# A nanobody against a BLUF domain-containing protein

The target, a BLUF domain-containing protein from Flavobacteriaceae: MIHTICYTSKTNNLSKEAVEAIFAKTYTNNSLKNITGILLHGMDDFFQVLEGPEDVIVPLFEDVICKDERHSDIFTIINKPKPKALFANYSSTFNIVRNADQLENLKLYLRANKESTTAEKMQRLLEPFLIVL

The starting nanobody: QVQLQESGGGLVQAGGSLRLSCAASGSVSSLYLVGWYRQAPGKQRELVAHSYLSGFTLYADSVKGRFTISRDNAKNTVYLQMNSLKPEDTAVYYCNALILTSSGNKGRYWGQGTQVTVSS

Folding the sequences together gives this model.
Amino acid sequence: MIHTICYTSKTNNLSKEAVEAIFAKTYTNNSLKNITGILLHGMDDFFQVLEGPEDVIVPLFEDVICKDERHSDIFTIINKPKPKALFANYSSTFNIVRNADQLENLKLYLRANKESTTAEKMQRLLEPFLIVL
Amino acid sequence: QVQLQESGGGLVQAGGSLRLSCAASGSVSSLYLVGWYRQAPGKQRELVAHSYLSGFTLYADSVKGRFTISRDNAKNTVYLQMNSLKPEDTAVYYCNALILTSSGNKGRYWGQGTQVTVSS
């Protein structure tokens, strides 16, 4: 079983440099822990999916992400085990989505996996990012 | 410029209902993602509901089945129908929206908040 957490949050006017630092750290740390998923920032919102072992994912979310003062208003959309990782075939590493082209590629991938209820929810939740990127 | 204004808050007995409204005014072209948040004294602000332009909605578990978010895009207005109110719902309720302005700019706006007090 692969534990999946999907959430949105607000970043309260982080600078571009601060966001890039978060991106670089998240990419490195999650890739080293074999966590798959995505992190996306648009305007003042984060959107993130984390996939991996429960004993890695849940402490990462509860003890690190939820306590990080660089964002607030964290809303958890998914926090449960899944039969497989949605992003297992998307990339060999954790993914940062920085621009409209990368977001469009993500959207196409989700449409190709439409039988996943996770993918269906994600497509709807990406709407504001498609507008602002 | 663009402003969000909440209304409809007040004092209500447990088990009662209230309907909150949030009207966007000024140079508004479109509302995209809209939502309601609440903050009780001494607590962090929390999401209550989101409404997406597609018609998709999300609710906090604490309000599912009792609260309904809706919108009237022609009037640039967002609503929150709150039924079966509990003392735990006592908070200041804030409207938030991602807005496209008439000049083509996109911004996120917050309302000033409206107090909801639920007495036992």

The site has a helical part, from the target's Lys121 to Val132, and a strand part that includes Lys10, Asp45, Phe75 and Ile77, with Met43 and Asp73 in adjoining loops. The binder meets it with all three CDRs and several framework residues. Numbering is sequential along each chain, not an antibody scheme.

All structures and effects here are computational: prediction, not an assay, decides each outcome. Each candidate is compared with the parent sequence, the best design up to that point.

## CDR2 across helix and strand

With Y52S/F56Y, affinity for the target will probably fall sharply. In the parent, the binder's Tyr52 lies against the target's Leu125, Glu127 and Pro128, and its Phe56 against Arg124 and Leu125. The candidate has no reliable pose. Removing one ring and adding a hydroxyl to the other could each disturb this packing, and their effects cannot be separated.

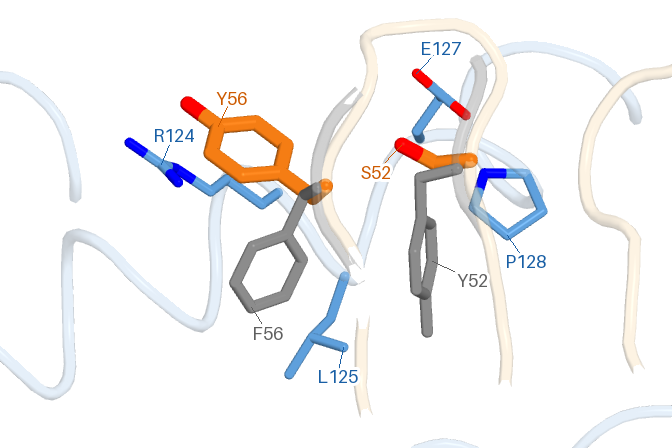
Y52S/F56Y laid onto the parent's pose near Arg124, Leu125, Glu127 and Pro128, with old side chains gray, new ones orange and target residues blue. In every panel, a dashed line is a polar contact in that particular model; the description keeps to bonds found in a majority of the models.

For the binder in complex with the target, L58V is predicted to be strongly affinity-reducing. The binder's Leu58 bridges the target's Phe75 and Leu125, and with valine no dependable pose emerges. The shorter side chain may fail to span that gap in this particular setting.

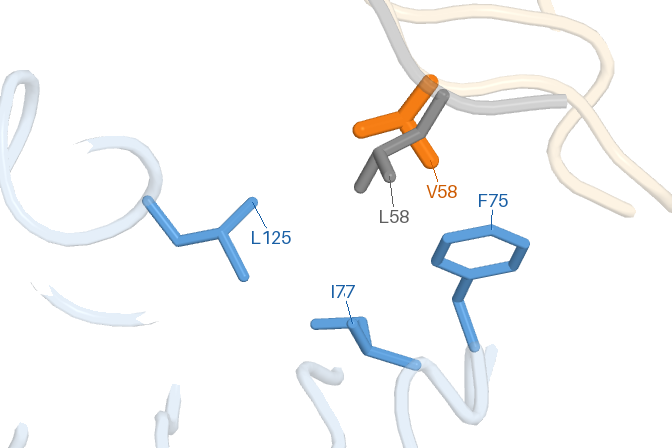
L58V beside the target's Phe75, Ile77 and Leu125.

## The edges of the site

The predicted verdict on R108K is an improved binder, and it becomes the parent sequence. Like arginine, the binder's Lys108 forms a salt bridge with the target's Asp45 despite the like charge of Lys10 nearby, but it also packs against Met43. Elsewhere, the binder's Asn96 gains a hydrogen bond to Lys10, and its Arg45 packs against Asp73. The slimmer side chain may fit this spot more easily.

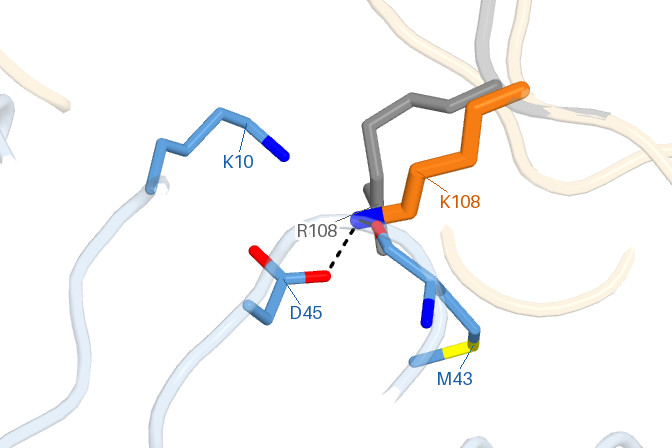
R108K among the target's Lys10, Met43 and Asp45.

Under Y59F, computed affinity moves upward, and the edit is carried forward. The binder's residue 59 only grazes the target's Phe75, with or without its hydroxyl, so the contacts do not explain the gain.

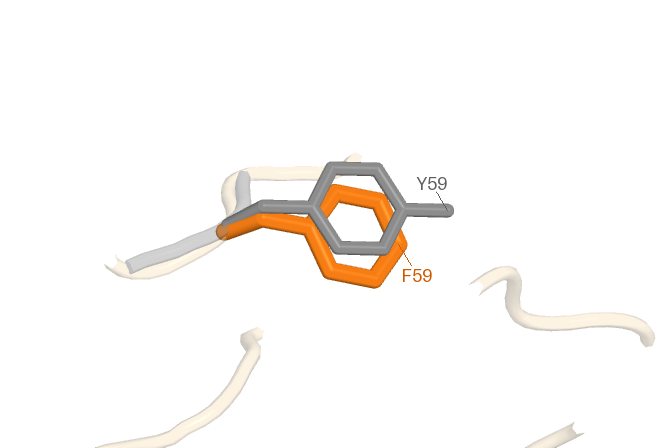
Y59F, with no target residue close enough to be drawn.

## CDR2 on the helical face

With Y52K, affinity is expected to drop steeply. The binder's Tyr52 covers the target's Leu125, Glu127 and Pro128, whereas the lysine candidate cannot be placed with confidence. A flexible, charged chain probably cannot replace a flat ring against leucine and proline, even with a glutamate nearby.

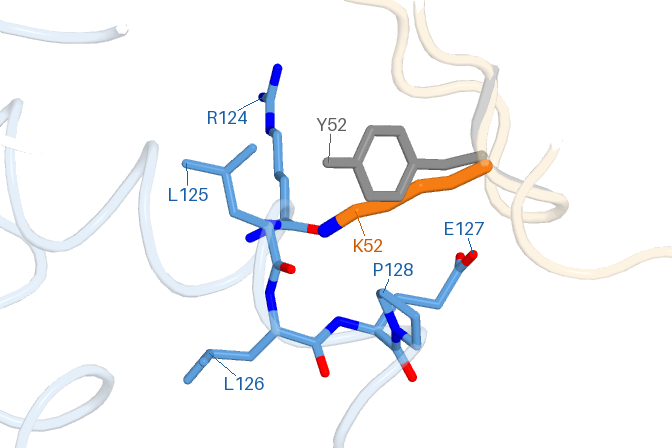
Y52K laid onto the parent's pose along the target's Arg124 to Pro128.

F56Q is modelled as a strongly affinity-reducing change. The binder's Gln56 still touches the target's Arg124 and Leu125, as phenylalanine does. The likely difference is chemical: a polar amide is a poor partner for leucine and the hydrocarbon stem of arginine.

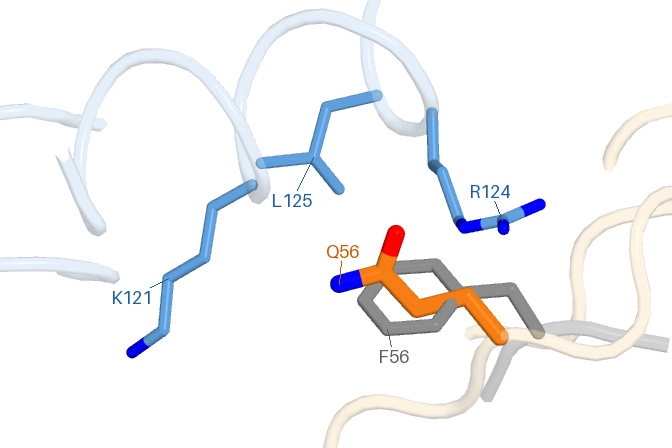
F56Q near the target's Lys121, Arg124 and Leu125.

For L53G, the predicted verdict is a badly impaired binder. The binder's Leu53 makes a backbone hydrogen bond to the target's Glu127, and the candidate yields no trustworthy pose. Glycine retains the backbone atoms for that bond, so the cost may come from a looser loop.

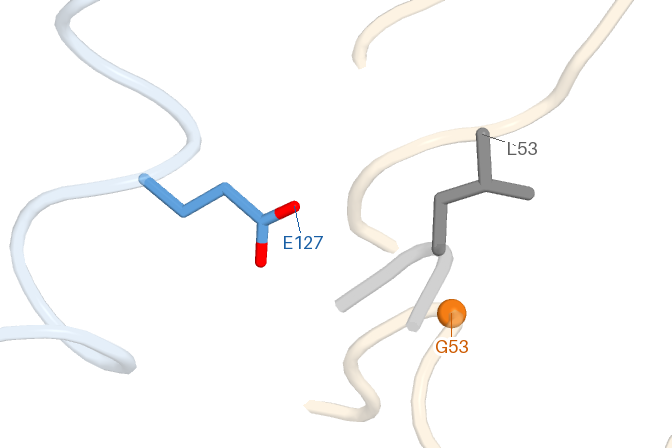
L53G next to the target's Glu127.

Under F56L, predicted affinity rises, and this candidate becomes the parent sequence. The binder's Leu56 keeps the packing against the target's Arg124 and Leu125. Set beside the glutamine result, this suggests that the position needs a nonpolar side chain but not a ring. The contacts do not show why leucine surpasses phenylalanine.

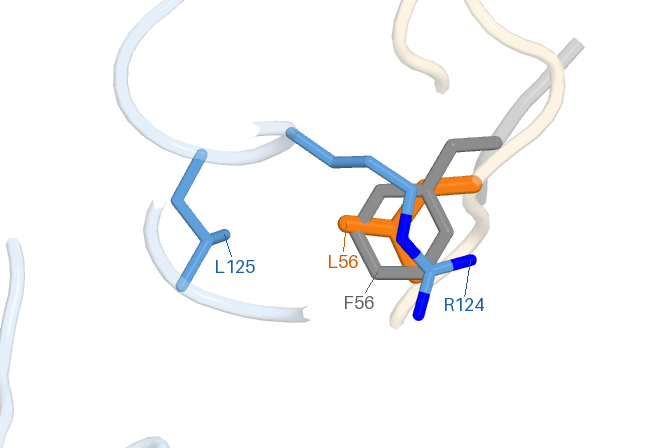
F56L against the target's Arg124 and Leu125.

## CDR3 between the helix and Asp45

With L98Y, affinity will probably decrease greatly. The binder's Leu98 nestles against the target's Pro128, Ile131 and Val132. Tyrosine gains hydrogen bonds to Asp45 and the backbone of Gly42, and keeps Pro128 and Val132, but loses Ile131. The new polar bonds apparently do not repay the cost of fitting a larger ring into this hydrophobic patch.

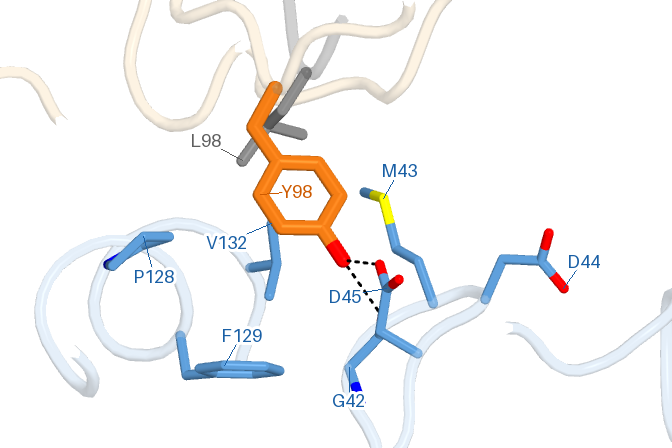
L98Y near the target's Gly42, Asp45, Pro128 and Val132.

In the modelled complex, K106E is a strongly affinity-reducing change. The binder's Lys106 rests on the target's Ile131 and hydrogen-bonds to its backbone, while the glutamate candidate has no reliable pose. A carboxylate cannot donate a hydrogen bond to a backbone carbonyl, which may account for the loss.

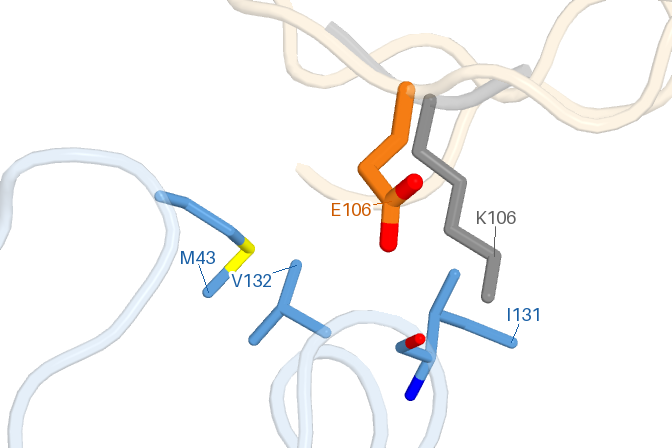
K106E beside the target's Met43, Ile131 and Val132.

K108I receives a predicted verdict of severely impaired binding. The binder's Lys108 pairs with the target's Asp45 and packs against Met43. With isoleucine, no convincing pose is found. Losing the salt bridge seems to outweigh any relief from repulsion by the target's Lys10.

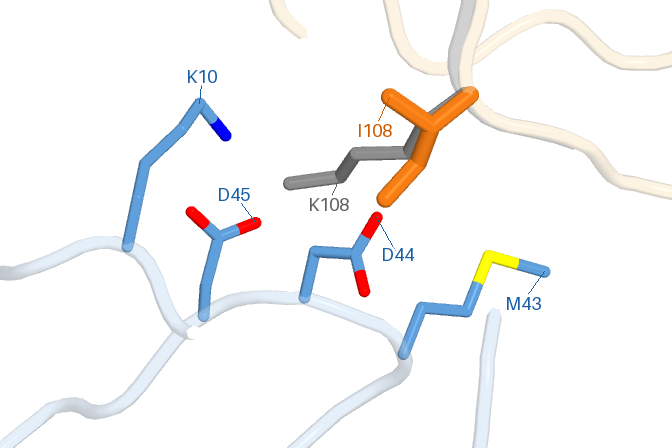
K108I laid onto the parent's pose near the target's Lys10, Met43, Asp44 and Asp45.

## The flanks of CDR2

Under L53I/L58V, computed affinity moves upward, and both edits enter the parent sequence. The binder's Leu53 has by now no stable target contact, whereas Ile53 packs against Glu127. Val58 touches the target's Phe75 and Ile77, as Leu58 does in this background. The binder also gains packing of His50 on Phe75 and Leu56 on Lys121, plus a hydrogen bond from Lys108 to the backbone of Met43. Since L58V fares badly in the starting sequence, its effect appears to depend on the surrounding residues.

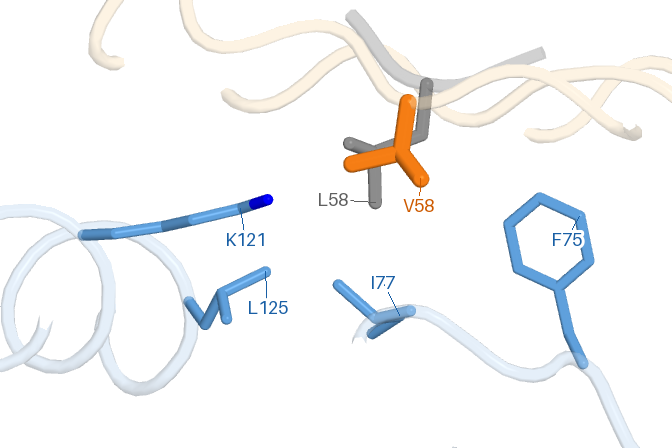
The L58V edit of this pair, near the target's Phe75, Ile77, Lys121 and Leu125.

With the reversal V58L, affinity will probably decrease. Leucine still touches the target's Phe75 and Ile77, but the added contacts of the binder's His50, Leu56 and Lys108 disappear. Valine therefore contributes in this background, perhaps by letting its neighbours settle closer to the target.

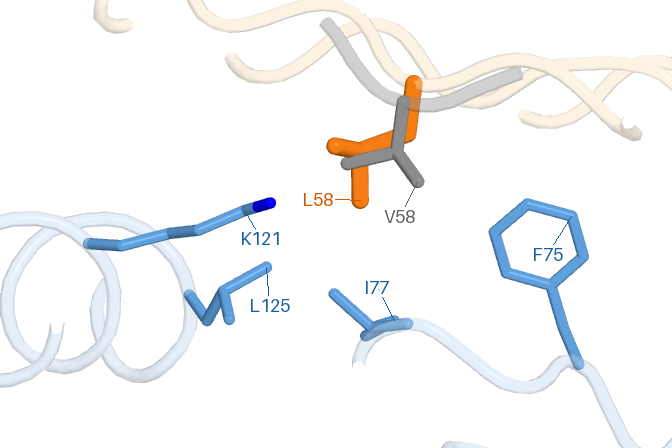
V58L near the target's Phe75, Ile77, Lys121 and Leu125.

## The acidic patch and the CDR2 loop

K108R is predicted to be roughly affinity-neutral, and the parent keeps its lysine. The binder's Arg108 retains the salt bridge to the target's Asp45, still near Lys10, but gives up the packing and hydrogen bond with Met43. Positive charge thus seems the main requirement, with lysine's earlier advantage depending on context.

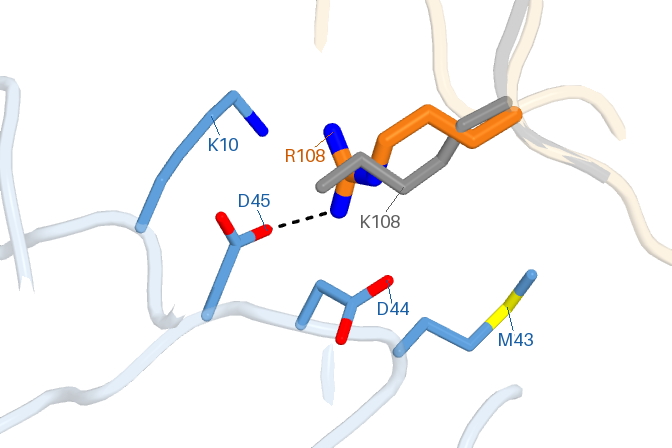
K108R among the target's Lys10, Met43, Asp44 and Asp45.

For Y52M/S54L, the predicted verdict is a much weaker binder. In the parent, the binder's Tyr52 packs against the target's Leu125 and Pro128, and its Ser54 against Arg124. The candidate has no dependable pose. Loss of the ring would fit the other results at position 52, but crowding by Leu54 could also be responsible.

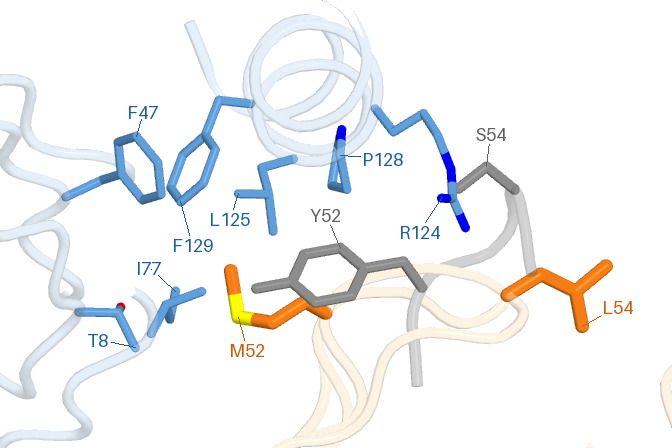
Y52M/S54L near the target's Arg124, Leu125, Pro128 and Phe129.

Under F59T, modelled affinity falls a long way. Both side chains merely brush the target's Phe75, so the contacts offer no explanation. The ring may instead support the binder's own structure.

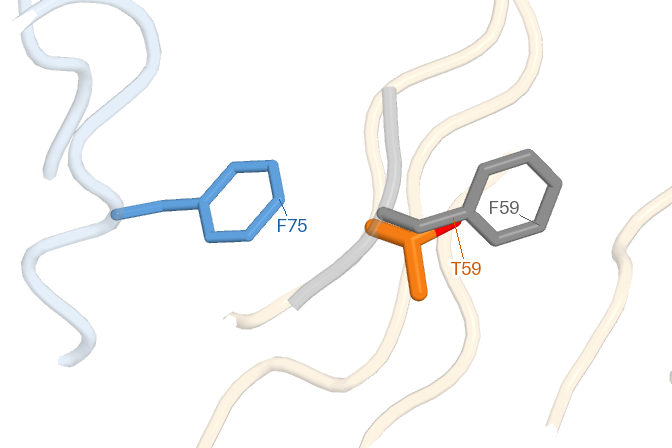
F59T near the target's Phe75.

## What this target asks of a binder

The best design carries L53I/F56L/L58V/Y59F/R108K. It has a confidently modelled interface and is predicted to bind far better than the start.

Its sequence: QVQLQESGGGLVQAGGSLRLSCAASGSVSSLYLVGWYRQAPGKQRELVAHSYISGLTVFADSVKGRFTISRDNAKNTVYLQMNSLKPEDTAVYYCNALILTSSGNKGKYWGQGTQVTVSS

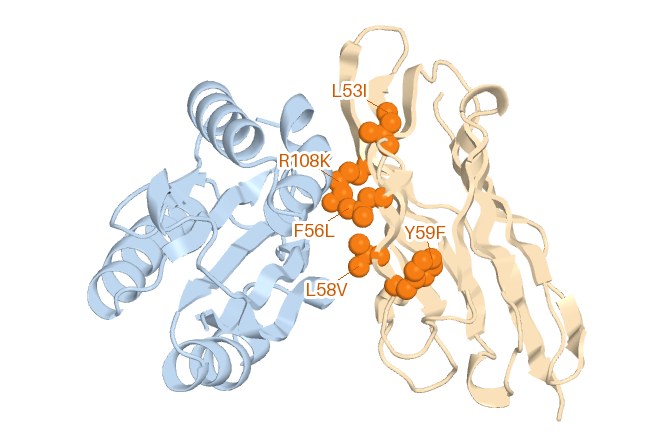
The whole final complex, with the target pale blue, the binder pale orange and side chains that differ from the start as orange spheres.

On the target's helical face, the predictions favor close, largely nonpolar packing: the binder's Tyr52 over Leu125 and Pro128, Leu56 along Lys121, Arg124 and Leu125, and Leu98 against Pro128, Ile131 and Val132. They also favor Phe59 and, together, Ile53 beside the target's Glu127 and Val58 on its Phe75 and Ile77. Valine's benefit there depends on the rest of the sequence.

In CDR3 they favor positive charge: Lys106 at the backbone of the target's Ile131, and lysine or arginine at 108 to pair with Asp45. The framework's Tyr37, Arg45 and Leu47 contact the target's Lys10, Asp73 and Phe75, although no candidate tests them.

The predictions argue against replacing Tyr52, and against glycine at 53, a polar amide at 56, threonine at 59, tyrosine at 98, an acid at 106 or loss of the charge at 108.